The target is a DUF7282 domain-containing protein from Pseudomonadota: MKQNLKHTLLIVALTAGSSVYASEGPGLDVSAQKAGNEVTISSVKANASGFVVIHDSNTEGKPVVPSSIGHTMINAGHNSDVKVTLDHTVKVGEKLFVMLHEDTGKKGIYEFGPGSVNVDKPVVDEGHVVVKAFTINGMK

The starting design is a 75-residue minibinder: GEEEEEESFSQEERAAIVMAMIIVEFGGGELTKEEIRYFIRIIRRIIKNRKKKLTKRELRNLRRALRKLEERLAQ

A model of the two together, with the target as the first chain:
């Protein structure tokens, strides 16, 4: 019964234009991570199955795209404590980005990258890419 | 009367609109020159032919991304 109110609110938001939106859309929660070759994304909310993808930062502190340094599949709905293995060891002081991507190519295979930007592209919600920055600040 | 339905953007056009957001907000980091030329062509086509179907933000992002991509090709 109460799940129907969520869908109703989304429909009302469409008919009301720029009204206050419900908070049930896609999202990412992550805090600072420790150095190593794995990061944990505390919460991933997705409208459809897809990928959580870790992007490195460049010297200007912006995400490196379309390349990435790790990914994992996620399910539609809420995903908790999503662990992503990285292709190298990240160090204290690094800034990384977690981004939500679609699964529109081969199901379960992440294909977005250099030369392949038309499949598994970043998820957009309310005109914004679903992405969050985080730092590596673990004291060893 | 009711509002006329707008034609949707193609998959190629939607990819370019999303990539323009990424380029403007995050930079076009590791795009190859071939990818840069590809997006320049698609973005110019969207602006020329589909301008009225874009939101103001989408149009601004496409124009800004186009400028950034053109600058990178000139380097």
């Amino acid at each position: 019964m109460k799940q129907n109110l969520k869908h109703t609110l989304l429909i009302v938001a469409l008919t009301a234009g720029s009204s206050v939106y419900a908070s049930e859309g896609p999202g990412l929660d992550v805090s600072a991570q420790k150095a190593g070759n794995e990061v944990t994304i505390s919460s991933v909310k997705a409208n459809a199955s897809g990928f959580v993808v870790i992007h490195d930062s460049n010297t200007e502190g912006k995400p490196v795209v379309p390349s990435s340094i790790g990914h994992t599949m996620i399910n539609a709905g809420h995903n908790s404590d999503v662990k992503v293995t990285l292709d190298h060891t990240v160090k204290v002081g690094e800034k990384l980005f977690v981004m939500l991507h679609e699964d529109t190519g081969k199901k379960g295979i992440y294909e977005f990258g250099p030369g392949s930007v038309n499949v598994d592209k970043p998820v957009v919600d309310e005109g914004h890419v679903v992405v969050k920055a985080f730092t590596i600040n673990g004291m060893k | 009367g009711e509002e006329e339905e707008e034609e949707s953007f193609s998959q190629e056009e939607r990819a370019a609109i999303v990539m323009a957001m990424i380029i403007v907000e995050f930079g076009g980091g590791e795009l190859t020159k071939e990818e840069i030329r590809y997006f320049i062509r698609i973005i110019r086509r969207i602006i020329k032919n589909r301008k009225k179907k874009l939101t103001k933000r989408e149009l601004r992002n496409l124009r800004r991304a186009l400028r950034k991509l053109e600058e990178r090709l000139a380097q």

Every structure and binding outcome here is a computer prediction, with nothing measured in the lab.

The binder rests mainly on its first helix, which lies across several target loops. Its A15, V18, M19, M21, I22 and F26 cover a largely nonpolar surface that includes target P63, V65, F112, P122, V124 and V131. The following loop and second helix reach target V64 to S67 and P114 to V117, while the third helix touches target H128.

Mutations are always in the binder. Each mutant is built on and compared with the parent sequence, meaning the best design so far.

## Mutant 1: R57P

R57, in the third helix, hydrogen-bonds to target H128. What verdict would you give R57P for binding?

Neutral; predicted binding is flat. Proline makes no lasting contact with the target, which suggests the hydrogen bond contributes little in this design. The parent sequence keeps R57.

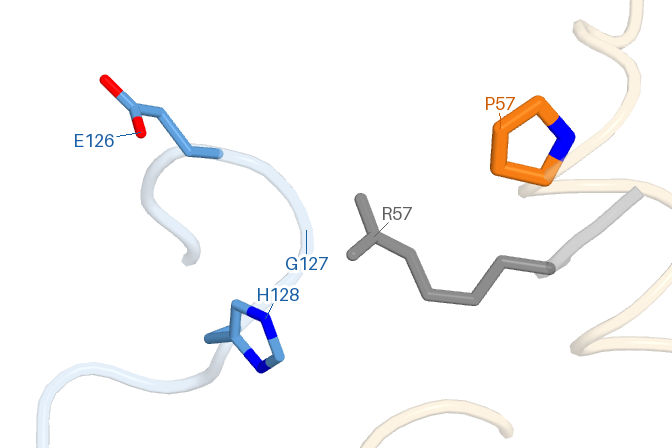
R57P near target E126, G127 and H128, with the old side chain gray, the new one orange and target residues blue. These views use one predicted model apiece and draw its polar contacts as dashes; the discussion ignores those that don't recur across predictions.

## Mutant 2: V18T

V18, in the first helix, packs against target P122 and V124. Which direction does binding move with V18T?

Nowhere; the prediction stays flat. Threonine touches the same residues, probably because it has nearly the same branched shape as valine. The parent sequence is unchanged.

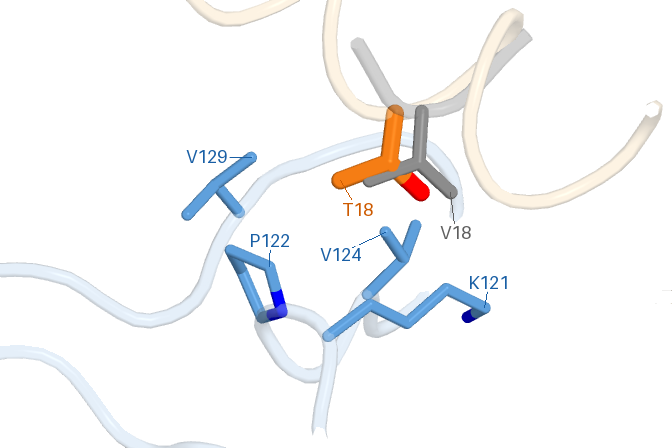
V18T beside target K121, P122, V124 and V129.

## Mutant 3: I22F, G28S, E35H, F39W

I22 sits against target V65 and P122, and loop residue G28 has no steady partner. In the second helix, E35 lies on target P114 and G115, bonding to the latter's backbone, and F39 covers target V117. Are these four mutations worth making?

Probably not; binding is predicted to fall, and they are dropped. The mutant cannot be placed on the target with confidence, so its contacts are unknown. Larger rings at 22 and 39 might crowd the interface, but no single mutation can be blamed.

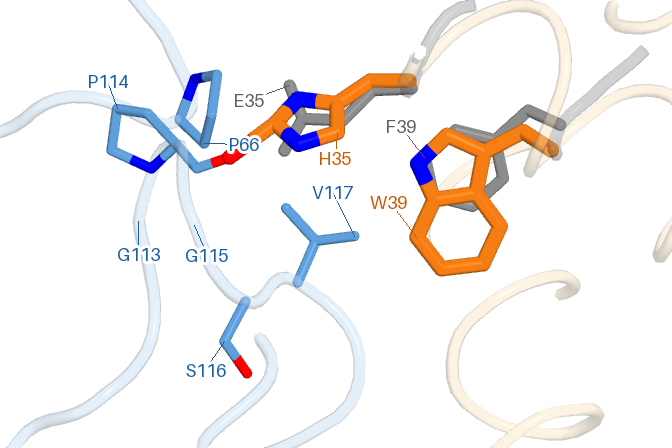
E35H and F39W with target P66 and G113 to V117.

## Mutant 4: V18T, M21V

V18 rests on target P122 and V124, and M21, a turn along the helix, on target V124 and G127. Does this pair reduce affinity?

No, it raises predicted affinity, and both mutations enter the parent sequence. T18 adds target K121 to its contacts, V21 meets target V124 and H128, and binder E25 now packs and hydrogen-bonds with H128. Since V18T alone is neutral, M21V is the likelier cause, perhaps with help from T18. The shorter side chain may leave room for H128 to approach E25.

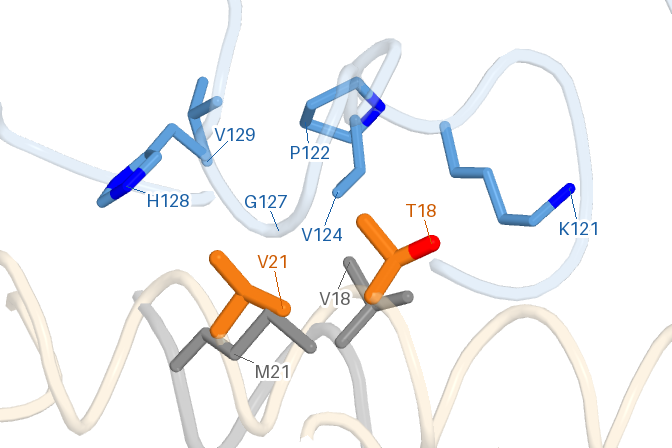
M21V and V18T with target K121, P122, V124 and G127 to V129.

## Mutant 5: I22V

I22, in the first helix, packs against target V65 and P122. How would you describe the impact of I22V?

Strongly positive in the prediction, so V22 joins the parent sequence. Valine touches the same two residues, and the contacts alone do not explain the gain. Plausibly the space is tight, and losing one carbon lets the helix settle while the contact stays hydrophobic.

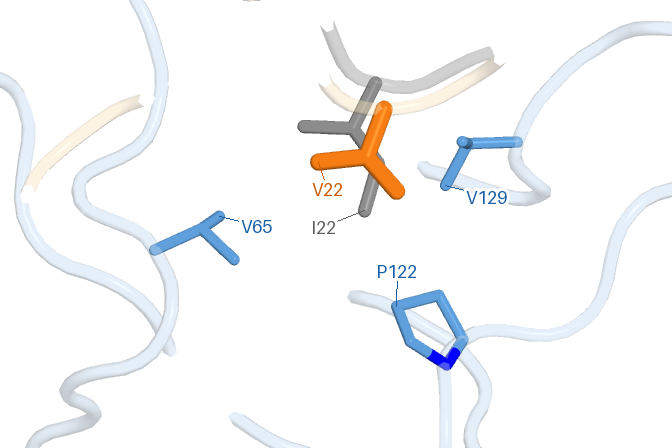
I22V among target V65, P122 and V129.

## Mutant 6: T18I

T18 lies against target K121, P122 and V124. What is your verdict on T18I?

Unfavourable; predicted binding goes down, and T18 stays. Isoleucine keeps K121 and V124 but loses P122, while binder A15 picks up K121. Valine and threonine perform alike here, so the trouble is more likely added bulk than lost polarity.

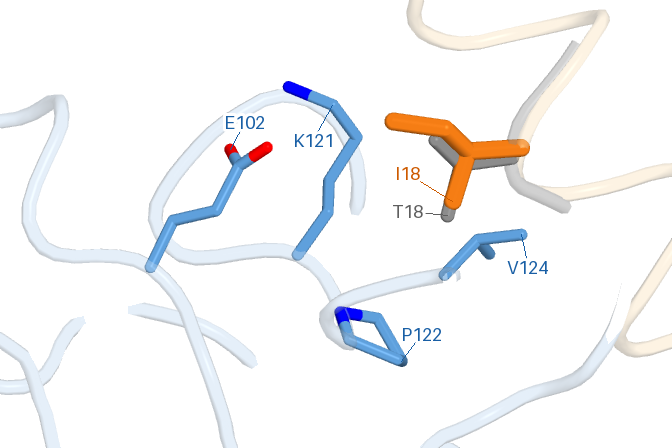
T18I with target E102, K121, P122 and V124.

## Mutant 7: N61F

N61, in the third helix, only grazes target G127. Which way does N61F move binding?

Downward, in the prediction, so it is left out. Phenylalanine finds no stable partner, binder R57 loses its packing on target G127, and binder A15 gains target K121. The large ring may disturb how this helix sits without adding any packing in return.

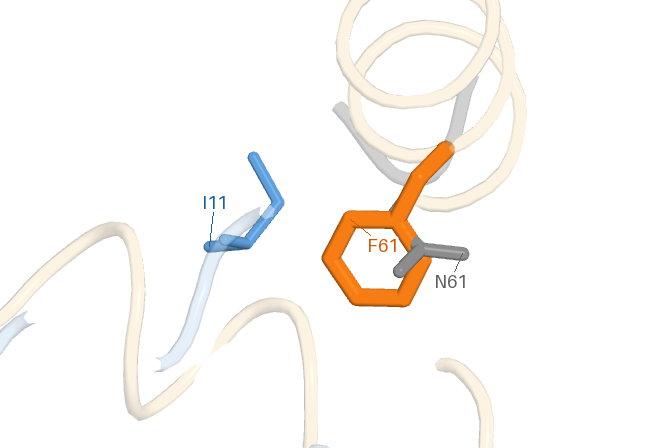
N61F, with the old binder laid onto the new pose and target I11 drawn.

## Mutant 8: F39Y

F39, in the second helix, covers target V117. Is F39Y worth it?

Probably not; a large fall in binding is predicted, and F39 stays. Tyrosine still covers V117, and binder A15 again gains target K121, so the contacts offer little explanation. The added hydroxyl may be crowded, or shielded from water without a hydrogen-bond partner.

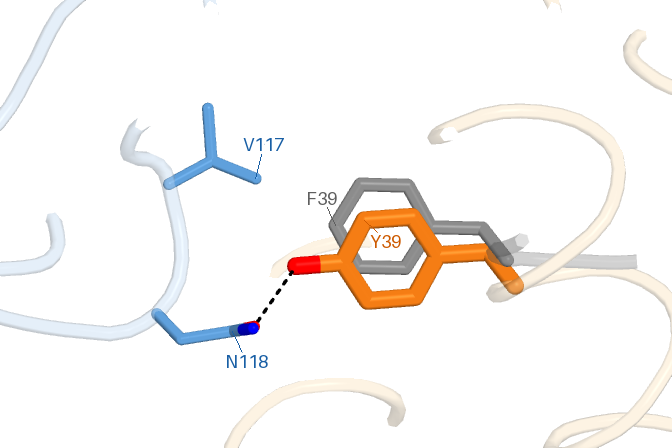
F39Y next to target V117 and N118.

## Mutant 9: R14Q, V21T

In the first helix, R14 sits near the like charge of target K121, and V21 packs against target V124 and H128. Do R14Q and V21T reduce affinity?

Yes, predicted affinity drops sharply, and neither is kept. Q14 removes the like charge and just brushes K121, while T21 holds V124 but loses H128. Position 21 may need a fully nonpolar side chain, though the two effects cannot be separated.

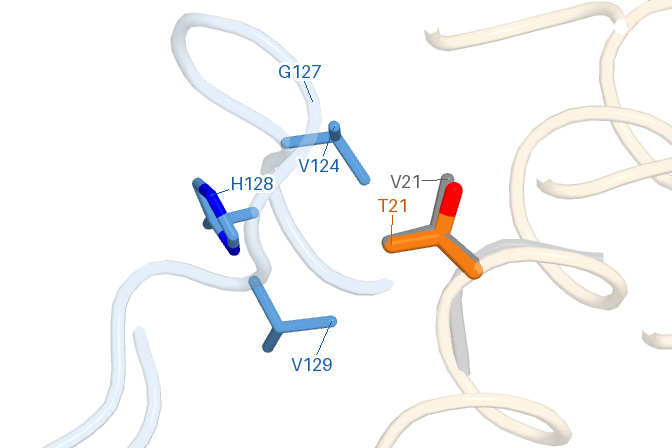
V21T beside target V124, G127, H128 and V129.

## Mutant 10: E25Q, R57N

E25, in the first helix, packs against target H128 and hydrogen-bonds to it and to the backbone of target V129. R57 rests on target G127. What impact do E25Q and R57N have?

Most likely negative for predicted binding, so both are discarded. Q25 keeps the backbone bond and packs on V129, but both it and binder V21 lose H128. N57 makes no steady contact. Glutamate's charge may suit the histidine better than an amide does, although R57N could share the blame.

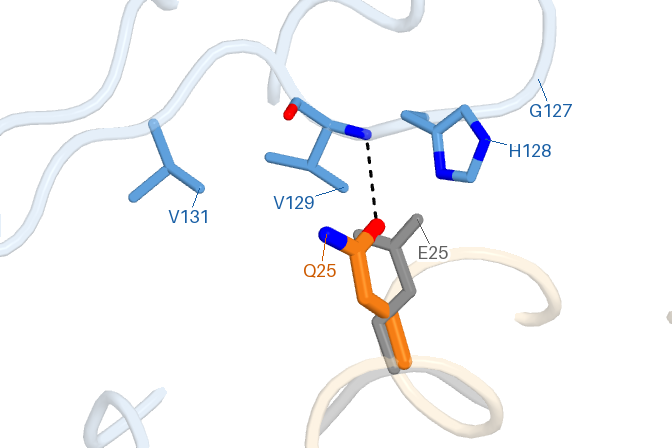
E25Q with target G127, H128, V129 and V131.

## Mutant 11: G1S, Q11L, G29E, E30G

G1 is away from the interface, and Q11, in the first helix, skims target N118 and V119. In the loop, G29 grazes target V65, while E30 packs on target V64 and hydrogen-bonds to target S67 and the V65 backbone. What verdict would you give this set?

Favourable; predicted binding goes up, and all four pass into the parent sequence. S1 stays clear of the target and L11 lightly touches N118. E29 packs against target N58 and T59 and hydrogen-bonds to the side chain and backbone of T59, while G30 only brushes target V65 and P66. The loop's new polar anchor may outweigh the one it gives up, but no mutation is tested alone.

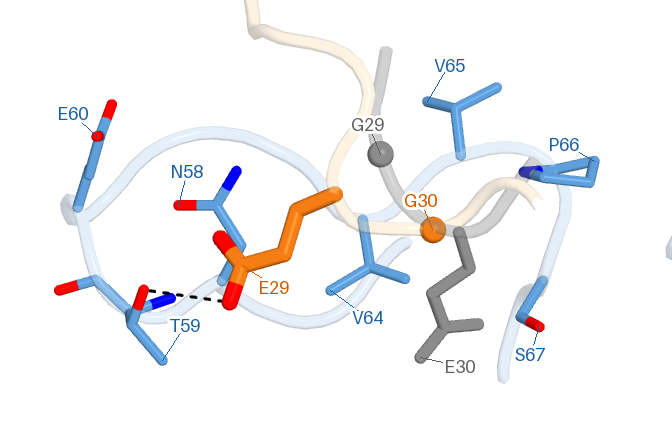
E30G and G29E with target N58 to E60 and V64 to S67.

## Mutant 12: E3Q

E3, near the binder's N-terminus, has no steady contact with the target. Where does E3Q take binding?

Nowhere; predicted binding holds level, and E3 remains. Glutamine also makes no lasting contact, so the lost charge is probably too distant to matter.

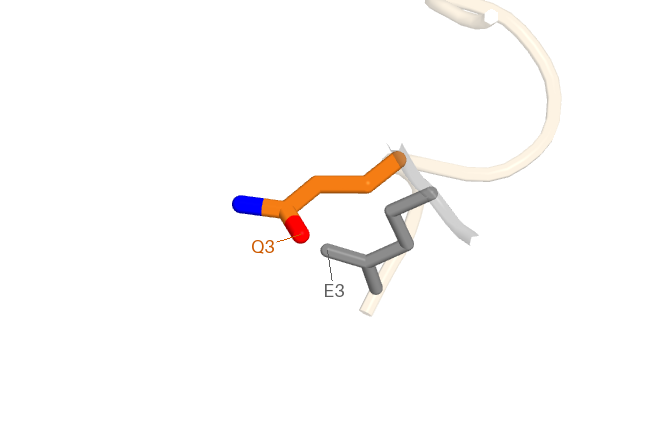
E3Q, with no target residue near enough to draw.

## Mutant 13: G28V

G28, in the loop after the first helix, makes no lasting contact with the target. Is G28V worth making?

Probably, yes. A gain in binding is predicted, and V28 enters the parent sequence. Valine has no steady partner either, so direct contact does not explain the result. It restricts the backbone more than glycine does and may steady the loop between binder F26 and E29.

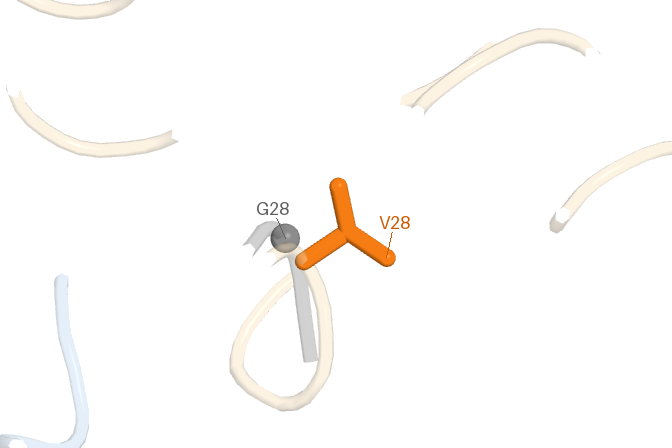
G28V, with no target residue close enough to show.

## Mutant 14: E3Q

E3 is still clear of the target in the parent sequence that carries V28. Does E3Q reduce affinity in this setting?

No, it leaves predicted affinity as it is, and is not adopted. Q3 again finds no partner, consistent with this end of the binder playing little part.

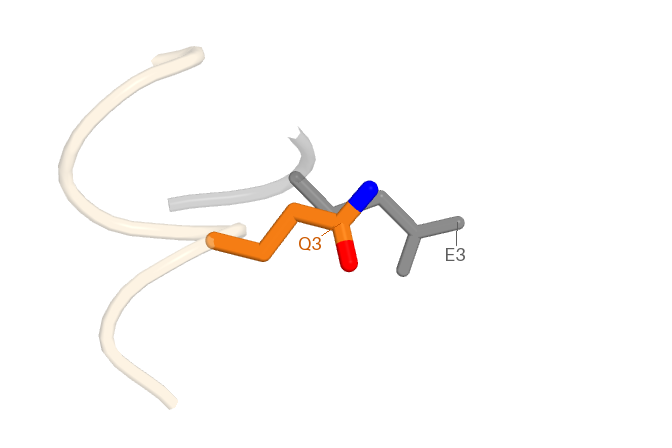
E3Q in the V28 background, with no target residue in range.

## Mutant 15: T18D, E29Q, G30L, E35Y

T18 packs on target K121, E29 grips target N58 and T59, G30 skims target V64 to P66, and E35 bonds to the backbone of target G115. How would you describe the impact of these four mutations?

Strongly negative in the prediction, and none is carried forward. The binder shifts on the target. D18 forms a salt bridge with K121 but lies near the like charge of target E102. Q29 leaves T59 for the target V65 backbone, L30 meets target P114, and Y35 keeps its bond while packing on target G115 and S116.

Binder A15 moves from target N118 to K121, and binder E25 loses its backbone bond to target K62 and its packing on target H128. The new contacts apparently fail to repay these losses, though the cause cannot be pinned on one mutation.

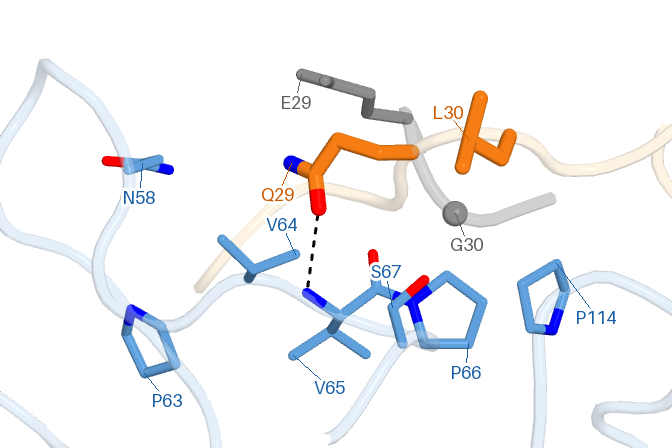
E29Q and G30L, with the old binder laid onto the new pose, near target N58, P63 to S67 and P114.

## Mutant 16: L11H, F26V, E29L, G30D

L11 rests on target N118. F26 packs among target K62, P63, M99, V129 and V131, with a backbone hydrogen bond to target N58. E29 holds target N58 and T59, and G30 brushes target V64 to P66. What is your verdict on this combination?

Very unfavourable; predicted binding falls steeply, and the parent sequence stands. H11 and L29 have no steady contacts, V26 reaches only P63, and D30 makes a backbone hydrogen bond with target V65. Valine is probably too small for the ring's pocket, and leucine's side chain cannot hydrogen-bond to T59. Either loss, or both, could drive the fall.

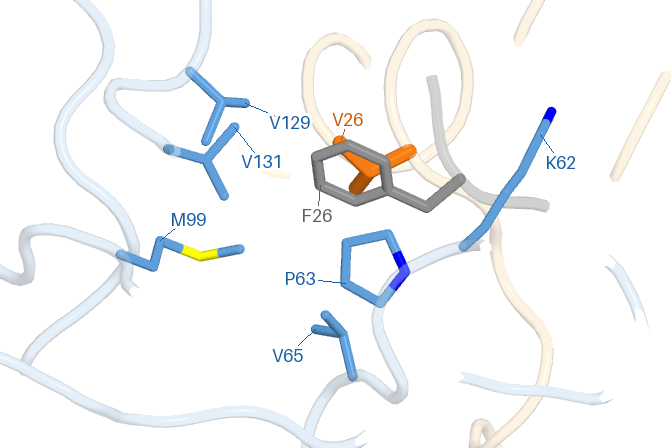
F26V among target K62, P63, V65, M99, V129 and V131.

## Mutant 17: E2D

E2, near the N-terminus, has no steady target partner. Which direction does binding move with E2D?

Neither way; the prediction is flat, and E2 stays. Aspartate keeps the charge and also remains clear of the target, so the interface is probably undisturbed.

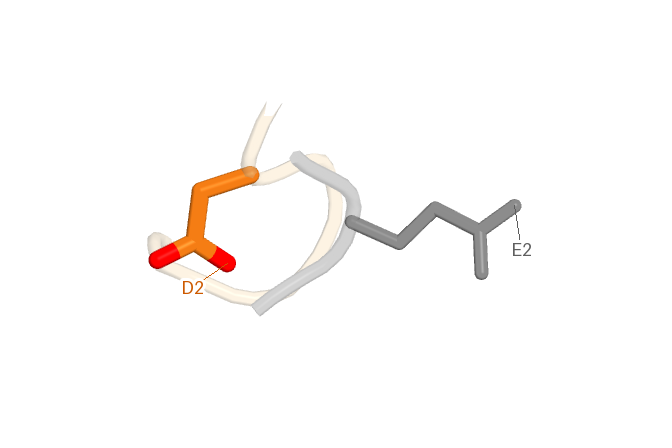
E2D, with no target residue near enough to draw.

## Mutant 18: I42T

I42, in the second helix, makes no lasting target contact. Is I42T worth it?

Not for binding; no change is expected, and I42 remains. Threonine makes no steady contact either, and the helix seems to tolerate the smaller, more polar side chain.

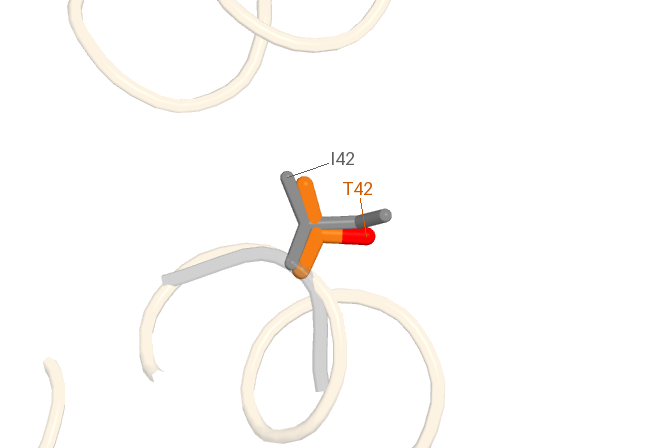
I42T, with no target residue close enough to show.

## What the target wants

The best design is mutant 13, which carries G1S, Q11L, V18T, M21V, I22V, G28V, G29E and E30G: SEEEEEESFSLEERAAITMAVVIVEFGVEGLTKEEIRYFIRIIRRIIKNRKKKLTKRELRNLRRALRKLEERLAQ

It is predicted to bind far better than the starting design, and its interface is modelled with confidence.

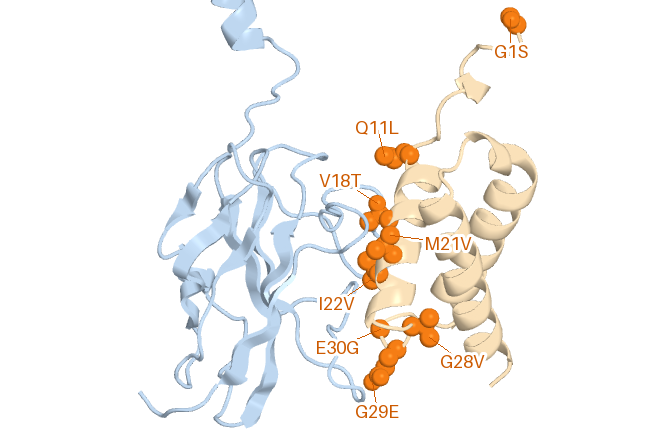
The final complex, with the target pale blue, the binder pale orange and side chains that differ from the start as orange spheres.

The predictions favor a first helix with compact, branched side chains at its centre: threonine or valine at 18 by target K121, valine at 21 against target V124, and valine at 22 against target V65 and P122. Binder L11 and A15 rest on target N118, and M19 on target F112. Phenylalanine suits position 26, in the pocket lined by target P63, M99, V129 and V131, and position 39, over target V117.

Around this core, the favored design has glutamates at 25, 29 and 35, hydrogen-bonding to target H128, T59 and the G115 backbone respectively. Support for these and for F26 comes from contacts and combined mutations. Valine is preferred to glycine at loop position 28, while the mutations tried at 2, 3 and 42 make little difference.

The predictions argue against the extra bulk of isoleucine at 18 or 22, tyrosine at 39 and phenylalanine at 61, and against combinations that loosen the hold on target H128, T59 or the pocket around binder F26.